# Reading the interface of a nanobody against a DUF6916 protein

The target is a DUF6916 domain-containing protein from Alphaproteobacteria.

Target sequence: MLLLKPEDFEAWVGKQVRVATIPHAVEVTLVEVKRANYVHDLRDPFSLFFESPLGVSLIDGNYEFDCGKGGPHVIAITQLKPQGDRRVYQAVFN

Starting nanobody, numbered sequentially rather than by an antibody scheme: DVQLVESGGGLVQPGGSLRLSCAASESISGIYLMAWYRQGPGEQRELVAVISIGGTTNYADSVKGRFTISRDNAKNMVYLLMSNLRPEDTAVYYCNRHRRGPWGQGTQVTVSS

Structure prediction before any mutation:
């Protein structure tokens, strides 16, 4: 199990990311790596944001994402409010 | 839909520099990814650079170390600073939301002796 850092994902920003789903994998786009901004940052917490077309819908849960150094990784996501014609997902790393 | 107007192209010698500008008709502060594309004569349009809302950037291998994308969300502007230009960089350059149309007219960059 790797200790993941925001630097491990930055090269994938803007790239299609394969997500292992049943019956067929789907693709999303990694659109942001956002570092947490704490007064006392003893760890390097961050979030990943992904987008998909409206025709792709990932319910909250854990999925295998083919992105980031040493991938693929099992990443927990939450679906956020859609933005226009796109669904948005957040993964939080503490 | 956001309308995007490119400018700043021109004729430049090899090794020269240009700064392209992209003015958006609406706020881009909520748009996660902005990008520059280019299309050379007889070629398909290709991605040159992307920038996230938080400022993370990625580049095509052919331009890494020479081009810099930036965005000013307050001014609704996206920029492409091109340095050490080569004849192969000759193309019409387009600014857009990543992986989206419609496309504007673009701005022509010609690198020639």
């Amino acid at each position: 199990m790797l200790l993941l850092k925001p630097e491990d994902f930055e090269a994938w920003v803007g790239k299609q990311v394969r997500v292992a789903t049943i019956p067929h994998a789907v693709e999303v786009t990694l659109v942001e790596v956002k570092r947490a901004n704490y007064v006392h940052d003893l760890r390097d917490p961050f979030s990943l944001f992904f987008e998909s077309p409206l025709g792709v819908s990932l319910i909250d849960g854990n999925y295998e994402f083919d992105c980031g150094k040493g991938g693929p990784h099992v990443i927990a996501i939450t679906q956020l409010k859609p933005q226009g014609d796109r669904r948005v997902y957040q993964a939080v790393f503490n | 839909d956001v309308q995007l107007v490119e400018s700043g192209g021109g004729l430049v010698q090899p090794g020269g520099s240009l700064r392209l500008s992209c003015a958006a008709s609406e706020s881009i502060s909520g748009i996660y990814l902005m990008a520059w594309y280019r299309q050379g004569p007889g070629e398909q349009r290709e991605l040159v650079a992307v920038i996230s809302i938080g400022g993370t950037t990625n580049y095509a291998d052919s331009v890494k170390g020479r081009f810099t994308i930036s965005r000013d969300n307050a001014k609704n502007m996206v920029y492409l600073l091109m340095s050490n230009l080569r004849p192969e960089d000759t193309a019409v350059y387009y600014c857009n939301r990543h992986r989206r149309g419609p496309w504007g007219q673009g701005t022509q960059v010609t690198v020639s002796s």

Every structure and every effect on binding described here is a computed prediction, plausible perhaps, but never measured.

## Around target V31 and E32

Q: The binder's I53, in CDR2, only grazes target E32. What does the replacement I53L do?

A: Predicted binding is improved, and this design becomes the parent sequence, on which further replacements are made. Leucine also only brushes E32, and the binder's Y32 loses its contact with target V88. The contacts do not explain the gain.

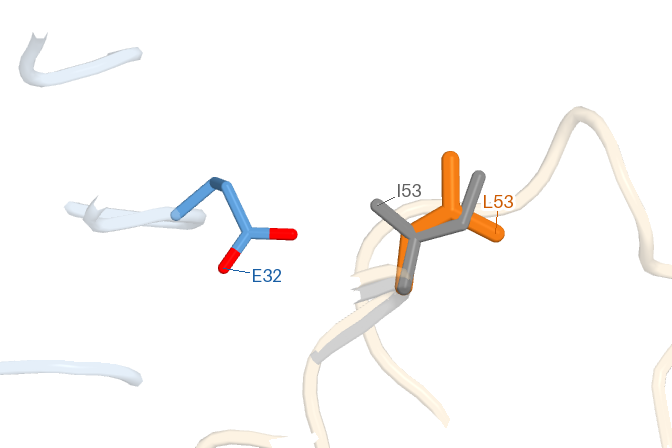
I53L beside target E32, with the old side chain in gray, the new one in orange and the target in blue. Throughout, dashed lines are the polar contacts of just the one model drawn; the description keeps to bonds found in a majority of the models.

Q: In CDR1, the binder's Y32 rests against target V31, E32 and F49. How does Y32R fare?

A: The modelled interaction gets weaker, so tyrosine stays. Arginine keeps the V31 contact and forms a salt bridge with target E51, but gives up E32 and F49. A new charge pair probably cannot make up for a broad ring lying on a partly hydrophobic patch.

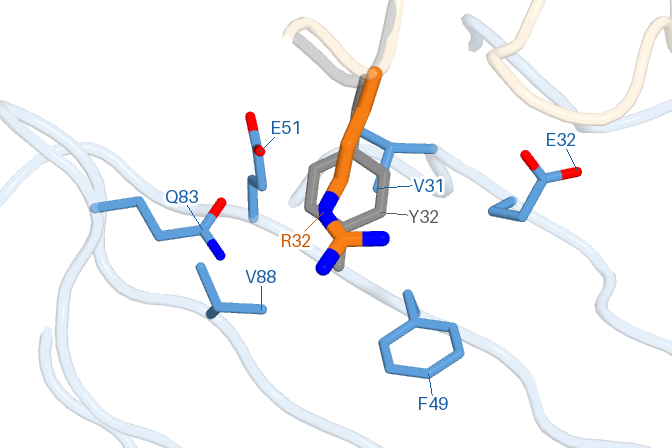
Y32R with target V31, E32, F49 and E51.

## The side chains of CDR3 and CDR2

Q: The binder's R100, in CDR3, makes a salt bridge with target D85 while sitting near the like charge of target R86. What follows from R100Y?

A: The replacement is predicted to be advantageous and joins I53L in the parent sequence. Tyrosine trades the salt bridge for a hydrogen bond to target T29 and packing against target S52, P53 and R86. Elsewhere, the binder's H98 moves from target G14 to R86, while its L33 and V50 gain contacts with target G14 and V13, respectively. Relief of the repulsion from R86, the new packing and these wider shifts may all contribute.

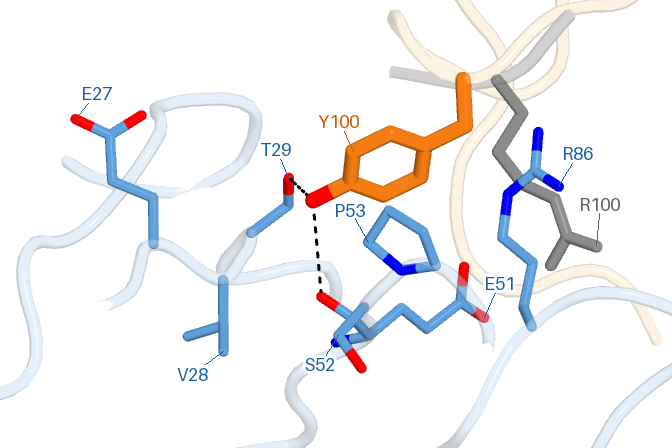
R100Y, with the old binder laid onto the new pose, near target T29, S52, P53 and R86.

Q: The binder's S52, in CDR2, lies against target E32 and hydrogen-bonds to it. What happens with S52N?

A: Predicted binding is much weaker, and serine is kept. Asparagine still bonds to E32, and it adds a contact with target V13 and a hydrogen bond to the backbone of target V31. Its neighbours lose out, however: binder V50 leaves target V13, binder T56 leaves target E10, and the backbone of binder L53 no longer bonds to E32. The larger side chain seems to gain its own contacts by displacing the loop around it.

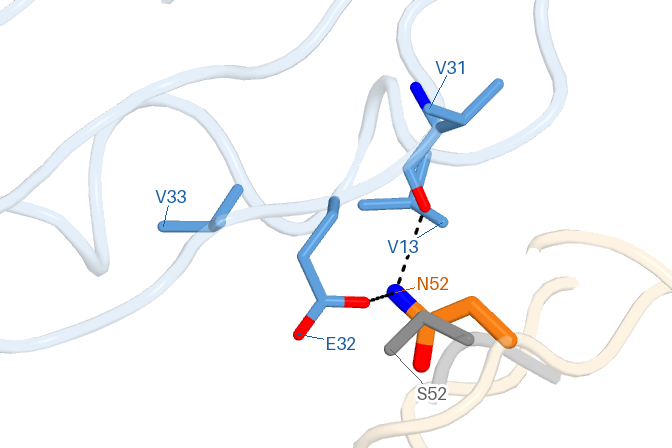
S52N among target V13, V31, E32 and V33.

Q: The binder's Y100 hydrogen-bonds to target T29 and leans on target S52, P53 and R86. How does Y100L compare?

A: It is predicted to destabilize the complex, so the parent sequence keeps tyrosine. Leucine finds no lasting contact with the target, and binder V50 slips off target V13. Hydrophobic character alone appears insufficient at this position.

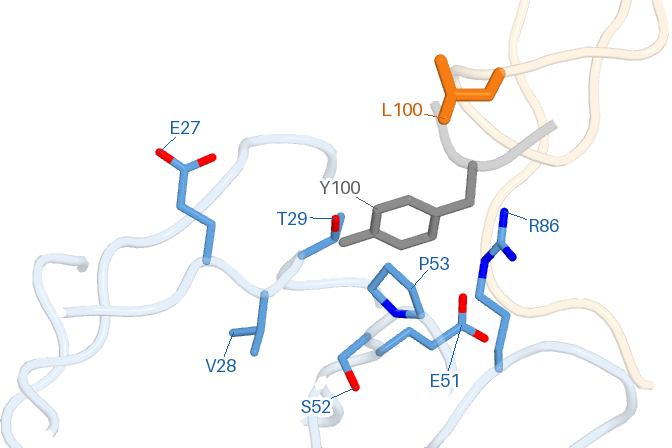
Y100L facing target T29, S52, P53 and R86.

Q: In CDR2, the binder's T56 touches target E10 and V13. What is the effect of T56I?

A: The modelled interaction gets stronger, and the parent sequence now carries I53L, R100Y and T56I. Isoleucine holds both contacts and also reaches target V33. It is branched like threonine but longer and nonpolar, which probably suits the two target valines. The gain comes even though binder D1 now lies near the like charge of target D85.

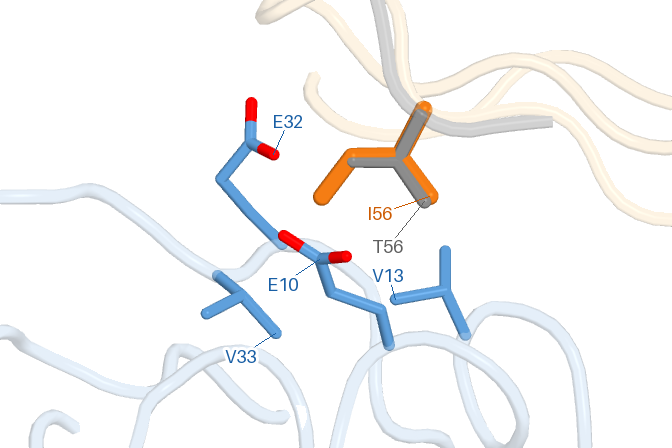
T56I with target E10, V13, E32 and V33.

## Along target Q83 to R86

Q: The binder's G30, in CDR1, hydrogen-bonds through its backbone to target Q83. What does adding a side chain with G30N do?

A: Predicted binding is essentially unchanged, and glycine stays. Asparagine makes the same backbone bond and adds no contact, so its side chain probably has little to do with the interface.

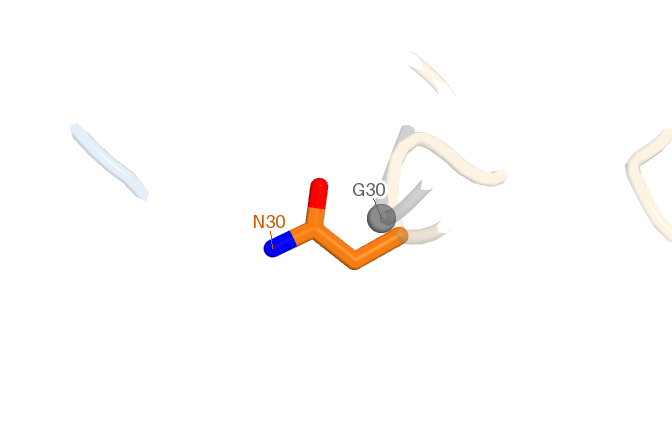
G30N, with no target residue close enough to be drawn.

Q: In CDR3, the binder's R97 forms a salt bridge with target D85. What comes of R97Q?

A: The replacement is predicted to be tolerated, without a gain, and is not carried forward. Glutamine hydrogen-bonds to target R86 instead, while the backbone bonds from binder G30 to target Q83 and from binder G101 to R86 disappear. The new bond may offset these losses, or the salt bridge may have been worth little, as is common for charge pairs exposed to water.

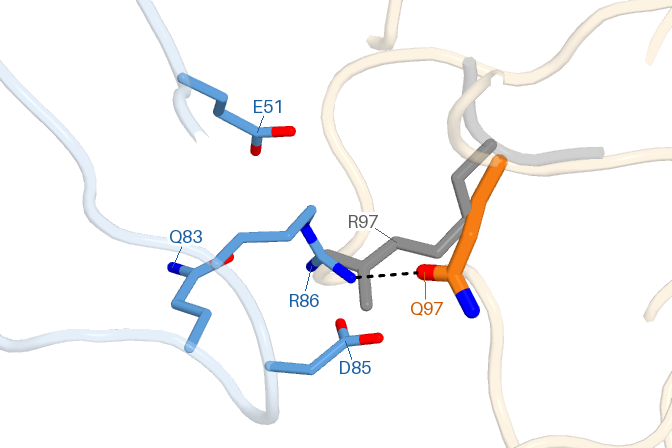
R97Q near target E51, Q83, D85 and R86.

Q: In the current parent sequence, binder Y100 hydrogen-bonds to the side chain of target T29 and the backbones of target T29 and E51. It also packs against target T29, S52, P53 and R86. What happens when Y100F removes its hydroxyl?

A: The modelled interaction stays about as strong, and tyrosine is retained. Phenylalanine touches P53 and R86 and bonds to R86 through its backbone. Tyrosine's hydrogen bonds vanish, as do the contacts of binder V50, R99 and G101 with target V13, Q16 and R86, respectively. The hydroxyl appears to matter less than its bonds would suggest.

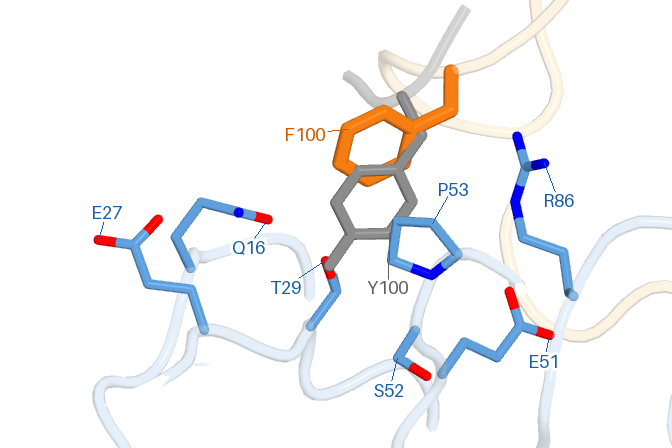
Y100F alongside target T29, E51, P53 and R86.

## The binder residues facing target E32

Q: The binder's small S52 sits against target E32 and shares a hydrogen bond with it. How does the design with S52Y fare?

A: Predicted binding is sharply reduced, and the parent sequence stands. The complex cannot be modelled in any reliable arrangement, so there are no new contacts to interpret. A likely reason is that the ring does not fit the space that serine occupies.

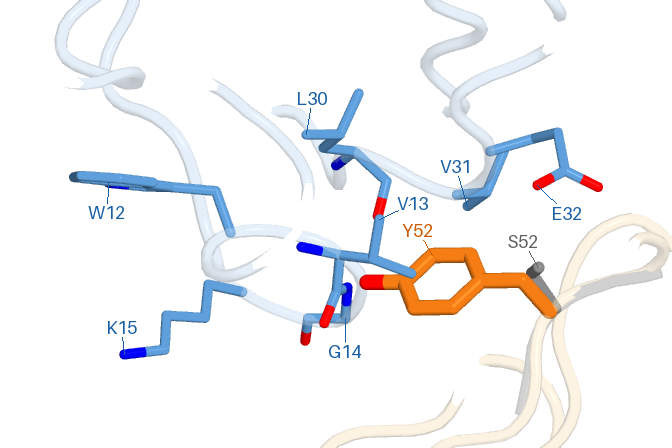
S52Y, laid onto the earlier design's pose, near target V13, G14, V31 and E32.

Q: Next door, the binder's L53 hydrogen-bonds to target E32 through its backbone. What does L53M change?

A: It is predicted to be roughly neutral, so leucine stays. Methionine preserves the backbone bond, which needs no particular side chain. Binder G30 and V50 lose their contacts with target Q83 and V13, while binder D1 moves away from the like charge of target D85, and these shifts may balance out.

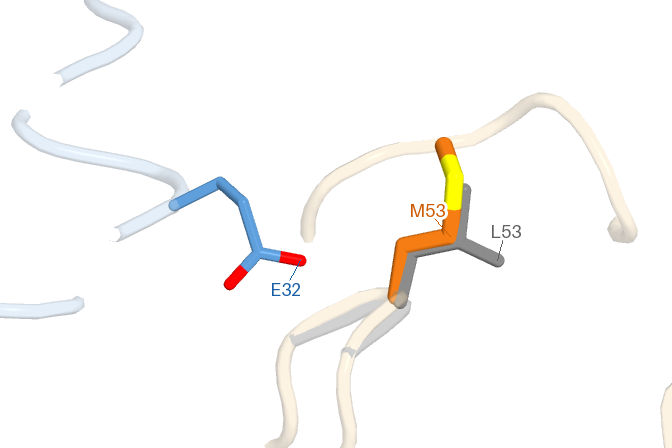
L53M next to target E32.

Q: With binder S52 still touching and hydrogen-bonding to target E32, what is the result of S52W?

A: This replacement is predicted to be severely damaging and is discarded. As with tyrosine, no trustworthy bound pose emerges. Tryptophan is the bulkiest side chain of all, and its result supports the inference that space here is tight.

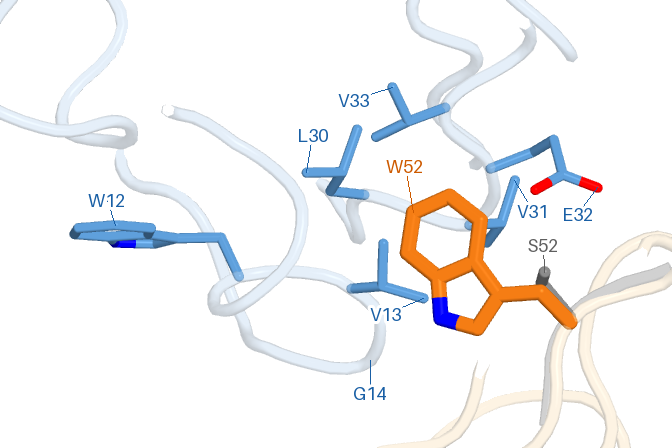
S52W, laid onto the earlier design's pose, near target V13, V31, E32 and V33.

Q: The ring of binder Y32 lies on target V31, E32 and F49. How does Y32F compare?

A: Predicted binding is about the same, and the parent sequence keeps tyrosine. Phenylalanine touches the same residues, although binder G30 loses its bond to target Q83. Taken with Y32R, this suggests that the ring is the useful part and the hydroxyl is optional.

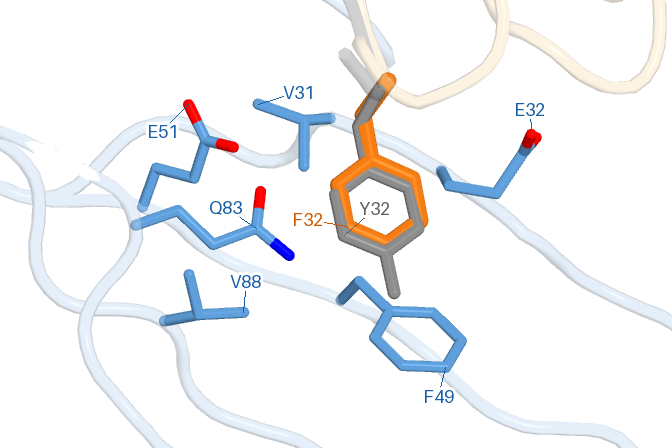
Y32F with target V31, E32 and F49.

## CDR3 beside target Q16 and T29

Q: The binder's R99 rests on target Q16. What does R99K do?

A: Lysine is predicted to be tolerated, with no advantage, and is not adopted. It rests on Q16 too. Either long, positively charged side chain seems able to supply this contact.

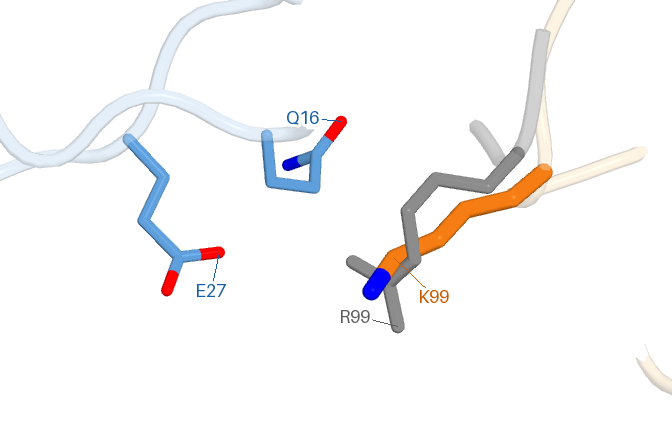
R99K beside target Q16 and E27.

Q: Binder Y100 bonds to target T29 and E51 and lies against target T29, S52, P53 and R86. What happens with the short, acidic replacement Y100D?

A: Predicted binding is nearly unchanged, and tyrosine stays. Aspartate makes no persistent contact, and binder G30, V50 and R99 lose their contacts with target Q83, V13 and Q16, respectively. The contacts do not explain why aspartate is tolerated when leucine, in an earlier parent sequence, is not. Longer-range attraction to the positive R86 is one possibility.

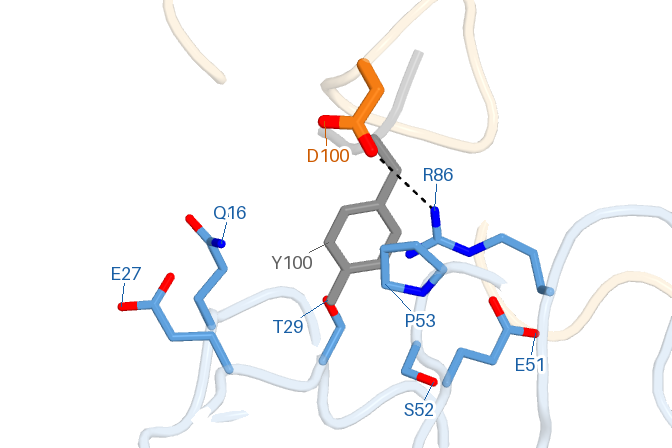
Y100D facing target T29, E51, S52, P53 and R86.

## CDR2 and the target helix

Q: The binder's N58, in CDR2, hydrogen-bonds to the backbones of target E10 and V13 and touches A11 in the target helix. What is the effect of N58L?

A: The modelled interaction gets weaker, so asparagine is kept. Leucine touches target K15 instead. Binder L33 and G30 lose their contacts with target G14 and Q83, and binder D1 moves away from target D85. Leucine is close to asparagine in size, but its side chain cannot hydrogen-bond, which probably accounts for the loss.

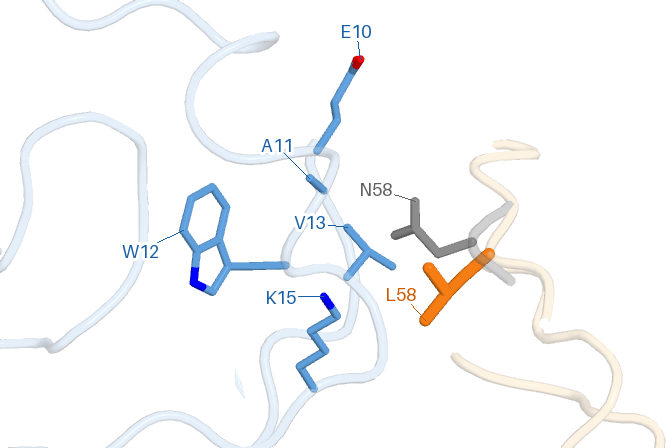
N58L near target E10, A11, V13 and K15.

Q: Binder N58 has those same bonds to the backbones of target E10 and V13, and the contact with target A11. How does the polar replacement N58E fare?

A: It is predicted to destabilize the complex greatly and is dropped. Glutamate keeps only the A11 contact, and the hydrogen bonds from binder G30, Y100 and G101 to target Q83, the T29 side chain and R86 also go. Unlike asparagine's amide, a carboxylate cannot donate a hydrogen bond, and its negative charge may be unwelcome near target E10.

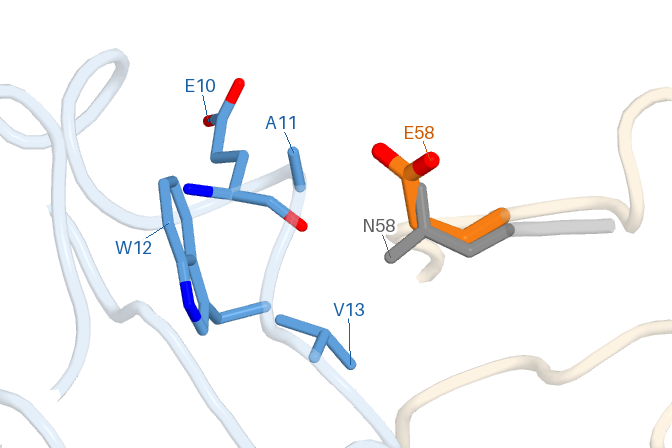
N58E with target E10, A11, W12 and V13.

Q: Binder S52 retains its contact and hydrogen bond with target E32. What does S52N do now that the parent sequence includes T56I?

A: Predicted binding is again reduced, though less severely than before, and serine stays. Asparagine once more touches target V13 and bonds to E32 and the backbone of target V31. Binder V50 and L53 again lose their hold on V13 and E32, and binder G30 loses target Q83. The repeated pattern suggests that even a modest increase in size unsettles this loop.

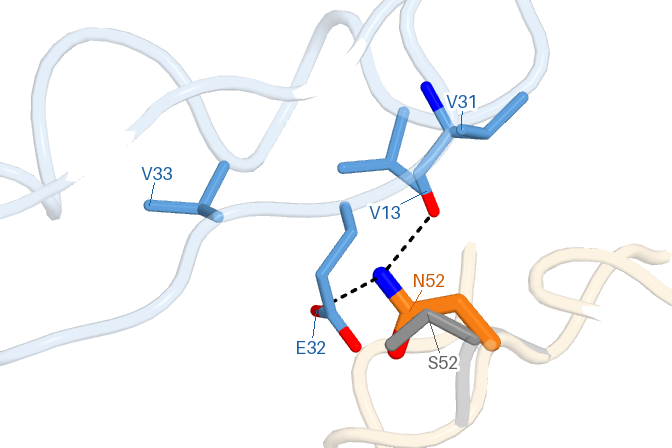
S52N beside target V13, V31, E32 and V33.

Q: The binder's I56 packs against target E10, V13 and V33. What follows from I56V, which is shorter by one carbon?

A: Predicted binding is weaker, and isoleucine is retained. Valine touches E10 and V13 but falls short of V33, just as threonine does. Since valine is also nonpolar, isoleucine's advantage probably depends on its reach.

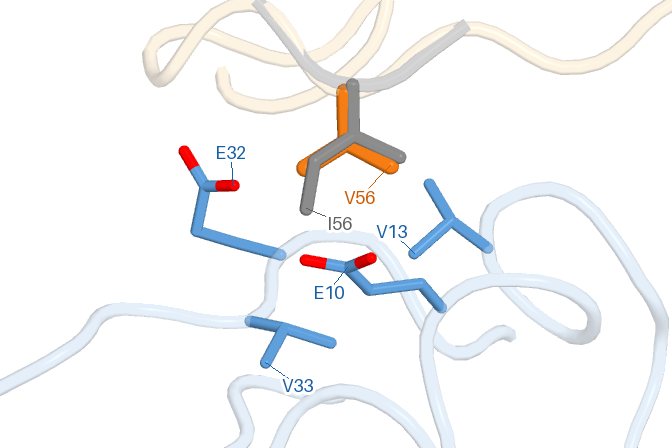
I56V with target E10, V13, E32 and V33.

## What this target wants from a binder

The best design carries I53L, T56I and R100Y. Its predicted binding is much stronger than that of the starting nanobody, and its interface is modelled with confidence.

Final sequence: DVQLVESGGGLVQPGGSLRLSCAASESISGIYLMAWYRQGPGEQRELVAVISLGGITNYADSVKGRFTISRDNAKNMVYLLMSNLRPEDTAVYYCNRHRYGPWGQGTQVTVSS

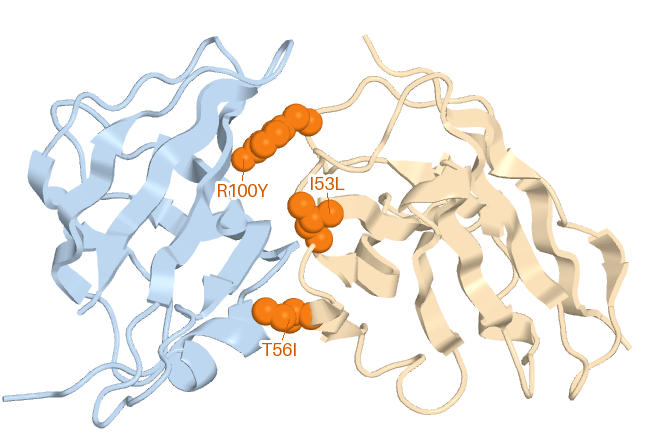
The whole final complex, with the target in pale blue, the binder in pale orange and the side chains that differ from the start as orange spheres.

The predictions are most demanding in the binder's CDR2. They favor a small serine at position 52 to bond with target E32, an isoleucine at 56 long enough to reach target V33, and an asparagine at 58 to bond with the target backbone at E10 and V13. At binder position 53 they prefer leucine to isoleucine, for no evident reason, and methionine does about as well as leucine.

In CDR1, they favor an aromatic ring at position 32, lying over target V31 and F49. In CDR3, tyrosine at 100 is preferred to arginine or leucine, but phenylalanine and aspartate do about as well as tyrosine, so neither its hydroxyl nor its ring appears essential. Binder positions 30, 97 and 99 each tolerate the one replacement tried.

The predictions argue against extra bulk at binder position 52, a shorter side chain at 56, leucine or especially glutamate at 58, and arginine at 32 or 100. They also caution against judging a replacement by its new bonds alone, since a salt bridge or hydrogen bond can appear while the surrounding packing is lost and predicted binding falls.